# A nanobody on the strands and loops of a DUF3757 protein

The surface covered by this nanobody was a stretch of β-strands and adjoining loops on a DUF3757 domain-containing protein from Stenotrophomonas. It presented aliphatic and aromatic side chains alongside charged groups and several glycines. All structures and binding effects described here were predicted, and none was measured.

Target sequence: MKYVHGLLLLCLSTGVAGTAAAQEEHCPSPGSIRALPHGLYLVDDPGSPRWLGIAQGGVGGAVTGFASGIVRPHADDETIGFLHGCSYHLQRGEILLKHEDGNDLVALKNLPAWERKKGLFGIVYHECTGPAQVCRFSR

Starting nanobody: QVQLVESGGGLVQAEGSLRLSCLVSGDPSNLLNVGWYRQAPGKQREFVARIHLNDFINYADSVRGRFTISKDNSKKTLYLQMGSLQPEDTAVYYCRLSLFESYWGQGTQVTVSS

Backbone model:
């Protein structure tokens, strides 16, 4: 003797409206960065987040390309971490641009573009070296 | 708290070499970069070299080609190999670690005689 539950439940999700979607962002394109006097590098386009970097110590010149996005992992979830910044090649050296919201906690997006690395003093970070627009994350 | 201890300074003749060390103790897991600065008598402290979290390196123009910054990750130690030293390199050399605030070592004196 057997009992079988054969009731197919049609789930009409008259769901509570989802909260506003997390805003997906990416590292600024090199072309969006303005090099200003006194070693200031700024992204300040209308409707976009601001990014800021200050070049010191013989670092400077025109932005020549994207170097990498960098996120430092938070706790045990390797897909969540602190936005370290986005770095760029200059004619002389490199510069790190910091997001206007600082070291915000973000979720990595486009995960295949991110690679886990060990850096200075064995510190673990995630790096995205693809074009800036593929180095994506959300709040 | 992070602490920095420099060593390896001393007196050296022009064209000589010297290697500085900086031992980092404490937890530097949020660091941005670590590097060397120097201050000659009567002058402002100036940048010499730094290593970033992702191992990128910057040098001041005045030392490029003569000085080499390096590290030992397991010992949490930063090095500055200084070659072709000139009297103008005479200064107190400081190790600096940058987090959201800066940490400085006590400094080590380098004196280059002519």
């Amino acid at each position: 003797m057997k009992y079988v539950h054969g009731l197919l439940l049609l789930c009409l999700s008259t769901g509570v409206a989802g909260t506003a979607a997390a805003q997906e962002e990416h590292c600024p394109s090199p072309g969006s960065i303005r090099a200003l006097p006194h070693g200031l590098y700024l992204v300040d386009d209308p409707g976009s987040p601001r990014w800021l970097g200050i070049a010191q110590g013989g670092v400077g010149g025109a932005v020549t390309g994207f170097a990498s996005g960098i996120v430092r992992p938070h706790a045990d979830d390797e897909t969540i971490g602190f936005l370290h910044g986005c770095s760029y090649h200059l004619q002389r050296g490199e510069i790190l641009l910091k997001h206007e919201d600082g070291n915000d906690l973000v979720a990595l997006k486009n995960l295949p573009a991110w690679e886990r690395k060990k850096g200075l003093f064995g510190i673990v970070y995630h790096e995205c070296t693809g074009p800036a627009q593929v180095c994506r994350f959300s709040r | 708290q992070v602490q920095l201890v420099e060593s390896g300074g001393g007196l050296v003749q022009a064209e000589g070499s010297l290697r500085l060390s900086c031992l980092v103790s404490g937890d530097p897991s949020n660091l941005l970069n670590v590097g060397w600065y120097r201050q000659a008598p009567g002058k402002q402290r100036e940048f010499v070299a730094r290593i970033h979290l992702n191992d990128f390196i910057n040098y001041a123009d005045s030392v490029r080609g003569r000085f080499t910054i390096s590290k030992d990750n397991s010992k949490k130690t930063l090095y500055l190999q200084m070659g072709s030293l000139q009297p103008e390199d005479t200064a107190v050399y400081y190790c600096r670690l940058s987090l959201f605030e800066s940490y400085w070592g006590q400094g080590t004196q380098v004196t280059v005689s002519s």

Residues are numbered sequentially along each chain, without an antibody numbering scheme. At the start, target L120 and F121 lay against CDR1 residues L31 and V34 and parts of the nanobody framework. In CDR2, L53 touched target R72, H84, I123 and Y125, while N54 rested on target I70 and Y125. Nanobody R50 hydrogen-bonded to the backbone of target Q56. Each round made one or more substitutions in the running best, initially this starting nanobody.

## CDR2 against target I70 and Y125

Round 1 introduced S29T/N54L and came out far behind in the prediction. In CDR1, T29 kept the backbone hydrogen bond to target R72, and in CDR2, L54 still lay against target I70 and Y125. Framework K76 lost contact with target F121. Leucine might have seemed a natural partner for two largely nonpolar residues, and these modest contact changes did not explain so large a setback.

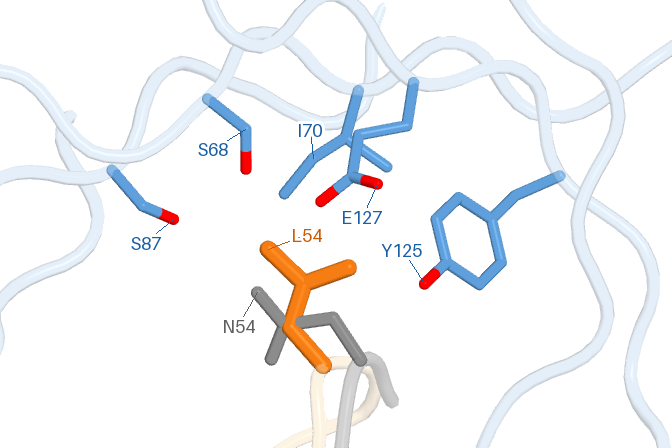
N54L near target I70 and Y125, with the old side chain in gray, the new one in orange and target residues in blue. The close-ups each come from a single predicted structure, whose polar contacts are dashed; a bond that most other predictions lack is treated as absent in the text.

Round 2 tried V34Y/N54Q/F56M, which was computed to be strongly unfavorable. The original residues had touched target L120 and F121, I70 and Y125, and E94, respectively. The variant could not be placed reliably on the target, so its contacts were unknown. Crowding by the much larger tyrosine at position 34 was one possible cause.

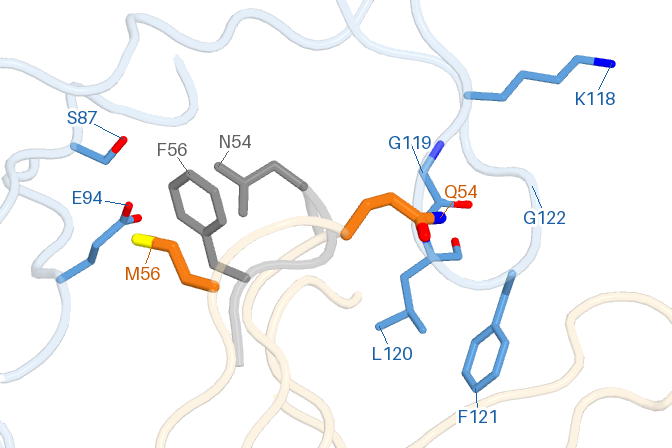
N54Q and F56M, with the variant overlaid on the earlier pose, shown with target S87, E94, L120 and F121.

With S29N/N54G in round 3, the nanobody was much less likely to bind, by the model. N29 only grazed target R72, without the former backbone hydrogen bond, and G54, having no side chain, left target I70 and Y125 nearly uncovered. Nanobody L53 gained packing against target L120, but L31 and V34 lost theirs, and V34 also left target F121. Either substitution could have loosened the fit.

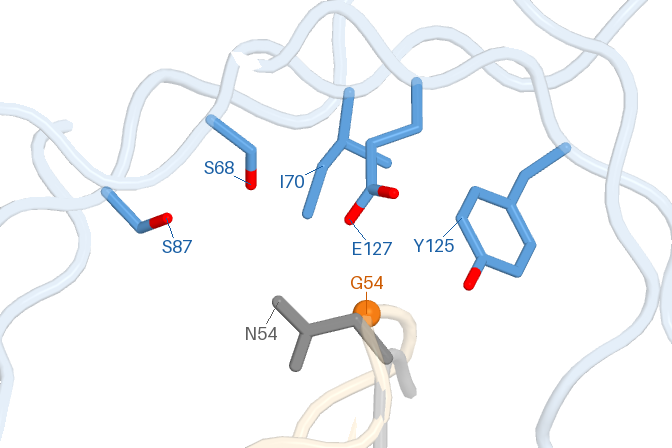
N54G beside target I70, Y125 and E127.

Round 4, again on the starting design, made N54T/D55E and came out ahead in the prediction, becoming the running best. T54 preserved the contacts with target I70 and Y125, and the longer E55 settled against target G119 and L120, which aspartate had scarcely reached. This came despite the loss of nanobody V34's contact with target L120 and N73's hydrogen bond to target G119. Threonine's compact, methyl-bearing shape, glutamate's reach or both may have helped.

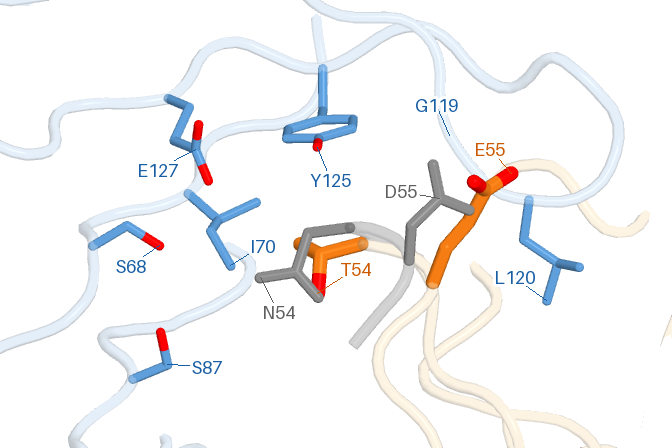
N54T and D55E with target I70, Y125, G119 and L120.

The single CDR2 substitution H52T, in round 5, was computed to be favorable and was carried forward. Neither histidine nor threonine did more than brush target L120, but nearby nanobody E55 gained a hydrogen bond to that residue's backbone. The benefit was therefore probably indirect, with the smaller side chain letting the loop sit differently.

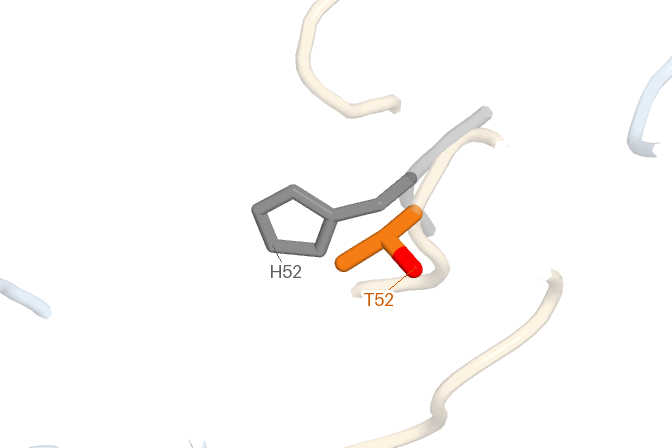
H52T, with no target residue close enough to be drawn.

## The span from target F121 to Q56

Round 6 combined P28I/S29Q/R50L, and the resulting design was more likely to bind, by the model. In CDR1, I28 packed against target F121 and I123, which proline had only skimmed, while Q29 retained the backbone hydrogen bond to target R72. In CDR2, L50 exchanged arginine's hydrogen bond for packing against target Q56 and G57. Nanobody N33 replaced R96 as a hydrogen-bond partner of target Q56, and nanobody L31 lost contact with target F121. Added nonpolar contact was a plausible explanation, although no substitution was tested alone. All three entered the running best.

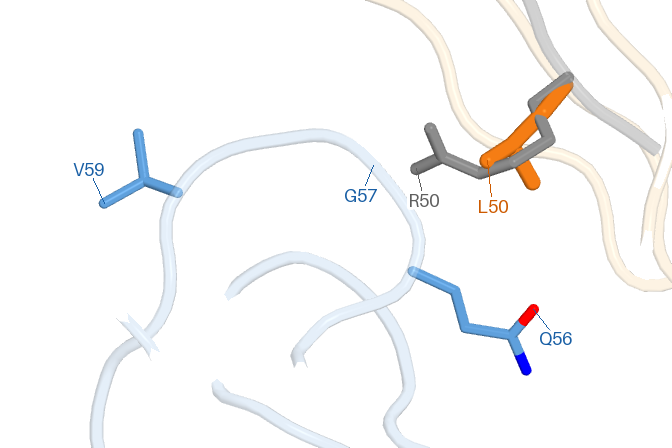
R50L beside target Q56, G57 and V59.

In round 7, N30L/L32I in CDR1 left the prediction about level. N30 had packed against target R72 and hydrogen-bonded to it; L30 bonded to it through the backbone and touched target F82. I32 made firmer contact with target H84, L96 and K98 than leucine had. The extra packing brought no net gain, and the pair was not kept.

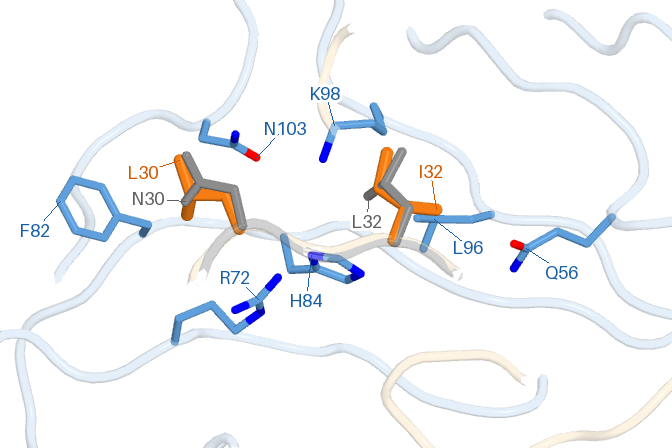
L32I and N30L among target R72, F82, H84, L96 and K98.

Round 8 tested T54M alone, which was computed to be unfavorable. Methionine touched target I70 and Y125, as threonine had. Elsewhere, nanobody L50 lost its packing with target Q56 and nanobody F56 with target G93, while nanobody N58 reached target V59. These shifts suggested that a long side chain at position 54 displaced the rest of CDR2, a reading consistent with the earlier leucine and glutamine variants.

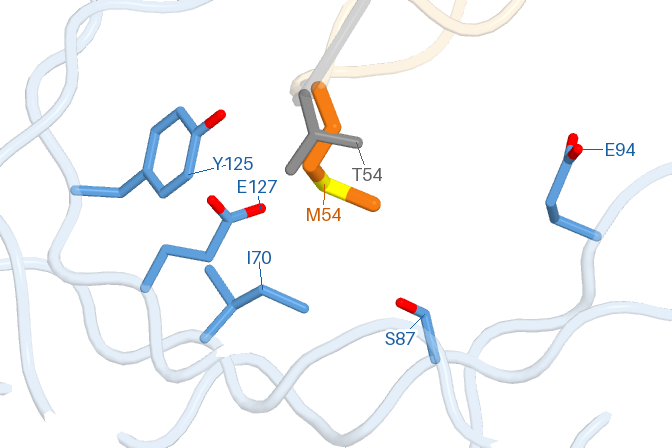
T54M near target I70, S87 and Y125.

L32W/V34T/L50I, the substitutions of round 9, came out behind in the prediction. The large W32 reached target I70, S87 and L96, and T34 stayed on target F121, but I50 retained only a faint touch on target Q56 and G57. Nanobody L31 and R96 gained contacts, whereas L53 lost target H84 and N33 lost its hydrogen bond to target Q56. Tryptophan may have made room at its neighbors' expense, or isoleucine may have fitted position 50 less well than leucine.

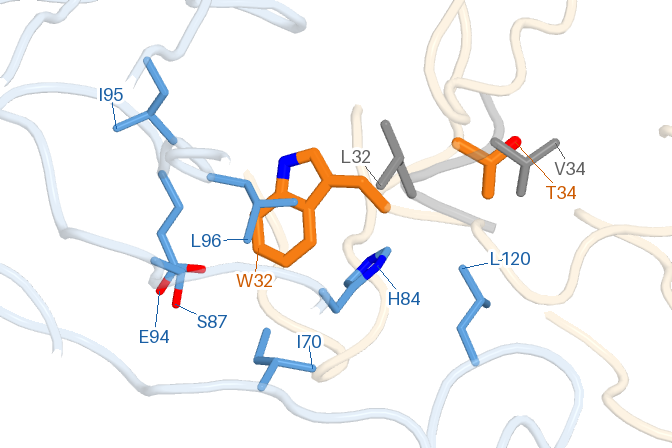
L32W and V34T with target I70, S87, L96 and L120.

## Side chains flanking the CDR2 turn

Round 10 made Q29S/F56Y/F100R and was computed to be roughly neutral, so the running best stood. Serine kept the hydrogen bond to target R72, as suited an interaction made through the backbone. Y56 covered target G93 and E94 as phenylalanine had, and CDR3 position 100 remained barely within reach of target N103. Nanobody N30 and N33 lost their hydrogen bonds, perhaps offset by new packing from L31 and L32.

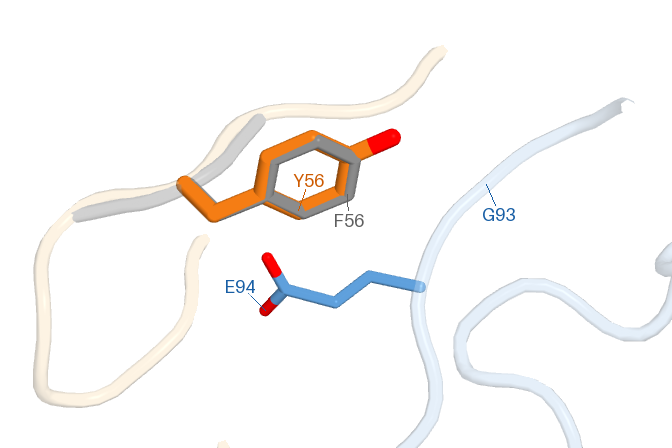
F56Y against target G93 and E94.

After L31I/E101R in round 11, the nanobody was about as likely to bind as before, by the model, and neither substitution was retained. CDR1 position 31 kept target L120 and traded target I123 for F121, one hydrophobic partner for another. Nanobody V34 gained contact with target L120 as I51 lost it. The charge reversal in CDR3 involved a position with no lasting target contact in either form.

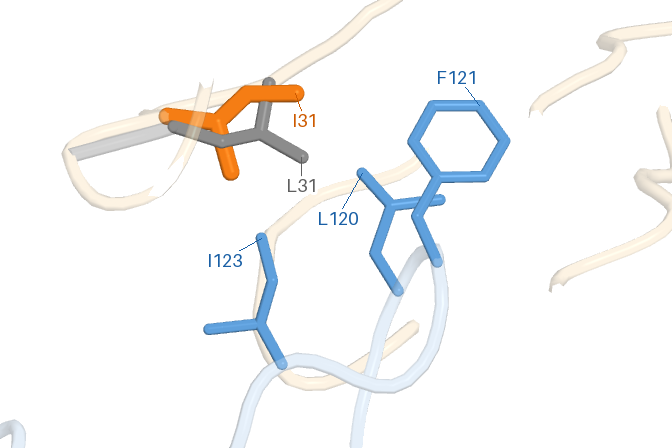
L31I beside target L120, F121 and I123.

Round 12 brought N33F/N58Q/F100R, which came out about even in the prediction and was set aside. F33 replaced a hydrogen bond to target Q56 with packing, Q58 gave up the bond to the backbone of target G57, and R100 found no stable partner. Framework Y37 and F47 both gained contacts with target Q56, suggesting that this loop could be engaged in more than one way.

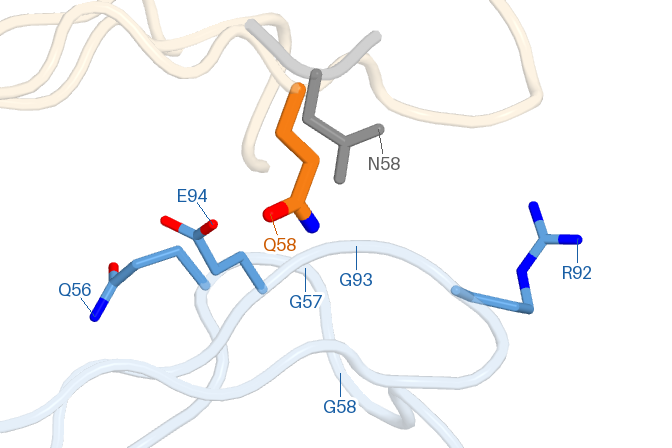
N58Q near target Q56, G57, R92 and E94.

## CDR2 along target H84, Y125 and the R92 loop

Round 13 introduced N30S/L32F/L53I and was computed to be strongly unfavorable. I53 kept the backbone-to-backbone hydrogen bond with target L120 and the packing against target R72 and H84, but lost target I123 and Y125. Isoleucine branches closer to the backbone than leucine and may have been unable to span the site. F32 gained packing with target H84 and K98, yet S30 nearly let go of target R72, and nanobody N33 and N58 lost their hydrogen bonds. The cost could not be assigned to one position.

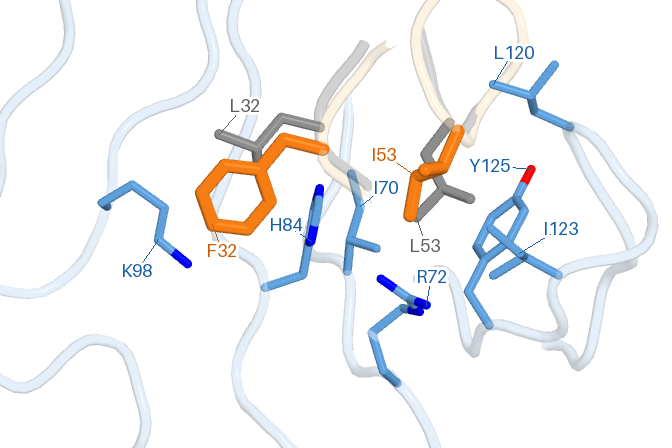
L53I and L32F among target R72, H84, K98, I123 and Y125.

With L50Y/L53I/F56K, all in CDR2, round 14 came out behind in the prediction. I53 held target I123 this time but again missed target Y125. Y50 lost leucine's close fit to target Q56 and G57, and K56 hardly touched target E94 despite their opposite charges. A salt bridge from framework D61 to target R92 also disappeared. Thinner contact along the whole loop probably accounted for the result.

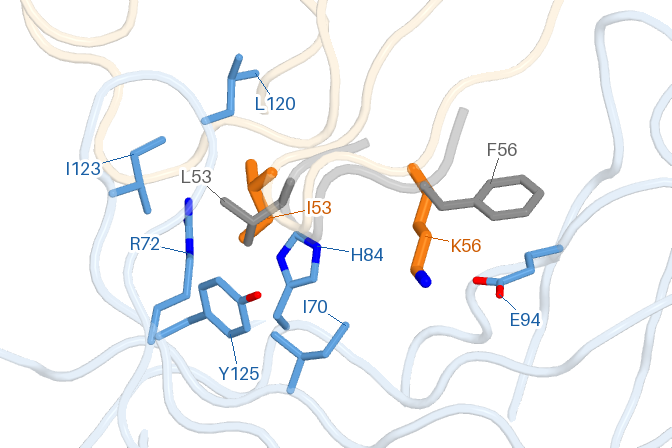
L53I and F56K with target H84, E94, I123 and Y125.

In round 15, L32F/L53E/F100Y made the nanobody far less likely to bind, by the model. E53 kept the backbone bond to target L120 and added a hydrogen bond to target H84, but all of leucine's packing was gone. Placing a carboxylate in this partly nonpolar site probably carried a desolvation cost. F32 touched target L96 and Y100 hydrogen-bonded to target N103, while nanobody N30, L50 and D61 each lost an interaction.

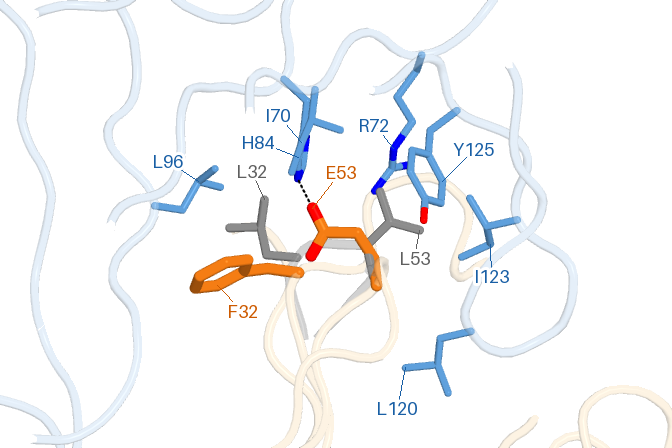
L53E and L32F among target R72, H84, L96, L120 and Y125.

Round 16 made N58D alone and was computed to be about neutral, leaving the running best in place. Aspartate lost the hydrogen bond to the backbone of target G57 and only skirted target R92, forming no salt bridge. Neighboring nanobody Y59 gained a backbone hydrogen bond to that arginine, which may have balanced the loss.

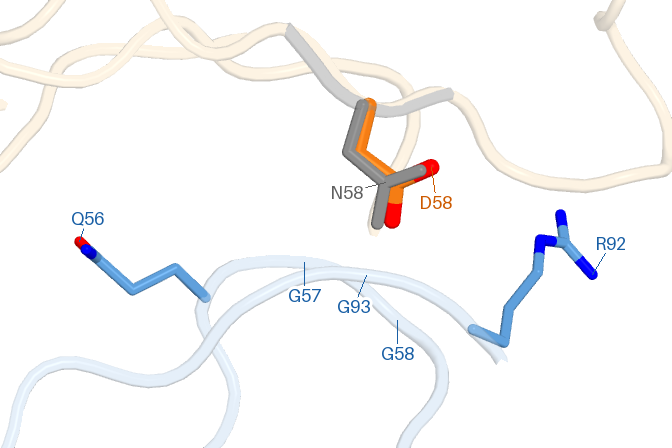
N58D near target Q56, G57, G58 and R92.

## The whole interface

The best design overall was the one formed in round 6, carrying P28I/S29Q/R50L/H52T/N54T/D55E. It came out far ahead of the start in the prediction, with a confidently modelled interface.

Final nanobody: QVQLVESGGGLVQAEGSLRLSCLVSGDIQNLLNVGWYRQAPGKQREFVALITLTEFINYADSVRGRFTISKDNSKKTLYLQMGSLQPEDTAVYYCRLSLFESYWGQGTQVTVSS

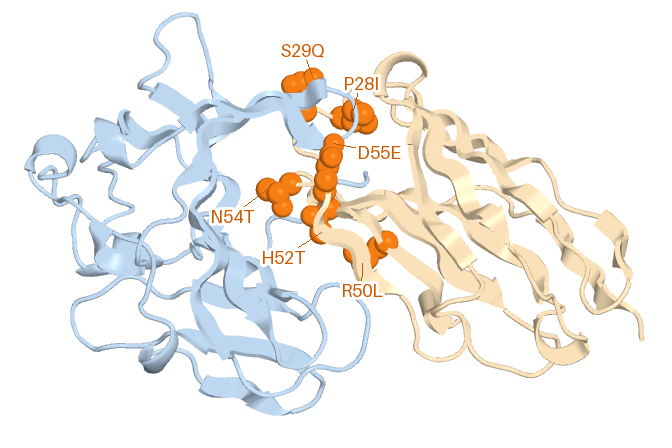
The final complex, with the target in pale blue, the nanobody in pale orange and side chains that differ from the start as orange spheres.

The predictions favored a binder that surrounded target L120, F121 and I123 with aliphatic side chains, here I28, L31, V34 and I51, supported by the framework. In CDR2, they favored leucine at position 53, spanning target R72, H84, I123 and Y125 while its backbone paired with target L120. Beside it, the preferred arrangement was a small threonine at 52, a compact threonine at 54 against target I70 and Y125, and glutamate at 55 near target G119. Leucine at 50 and an aromatic ring at 56 covered target Q56 and G57, and G93 and E94, respectively.

Binder positions 30, 33 and 58 tolerated some substitutions as other contacts formed, and CDR3 made little contact. The predictions disfavored methionine at 54, as well as every combination that put glycine, leucine or glutamine there, replaced L53, or placed an aromatic residue at 32, 34 or 50, although those combinations left individual blame uncertain. Placing an opposite charge near target E94 or R92 produced no improved design. On the whole, the model preferred close nonpolar packing by side chains of the appropriate length and branching.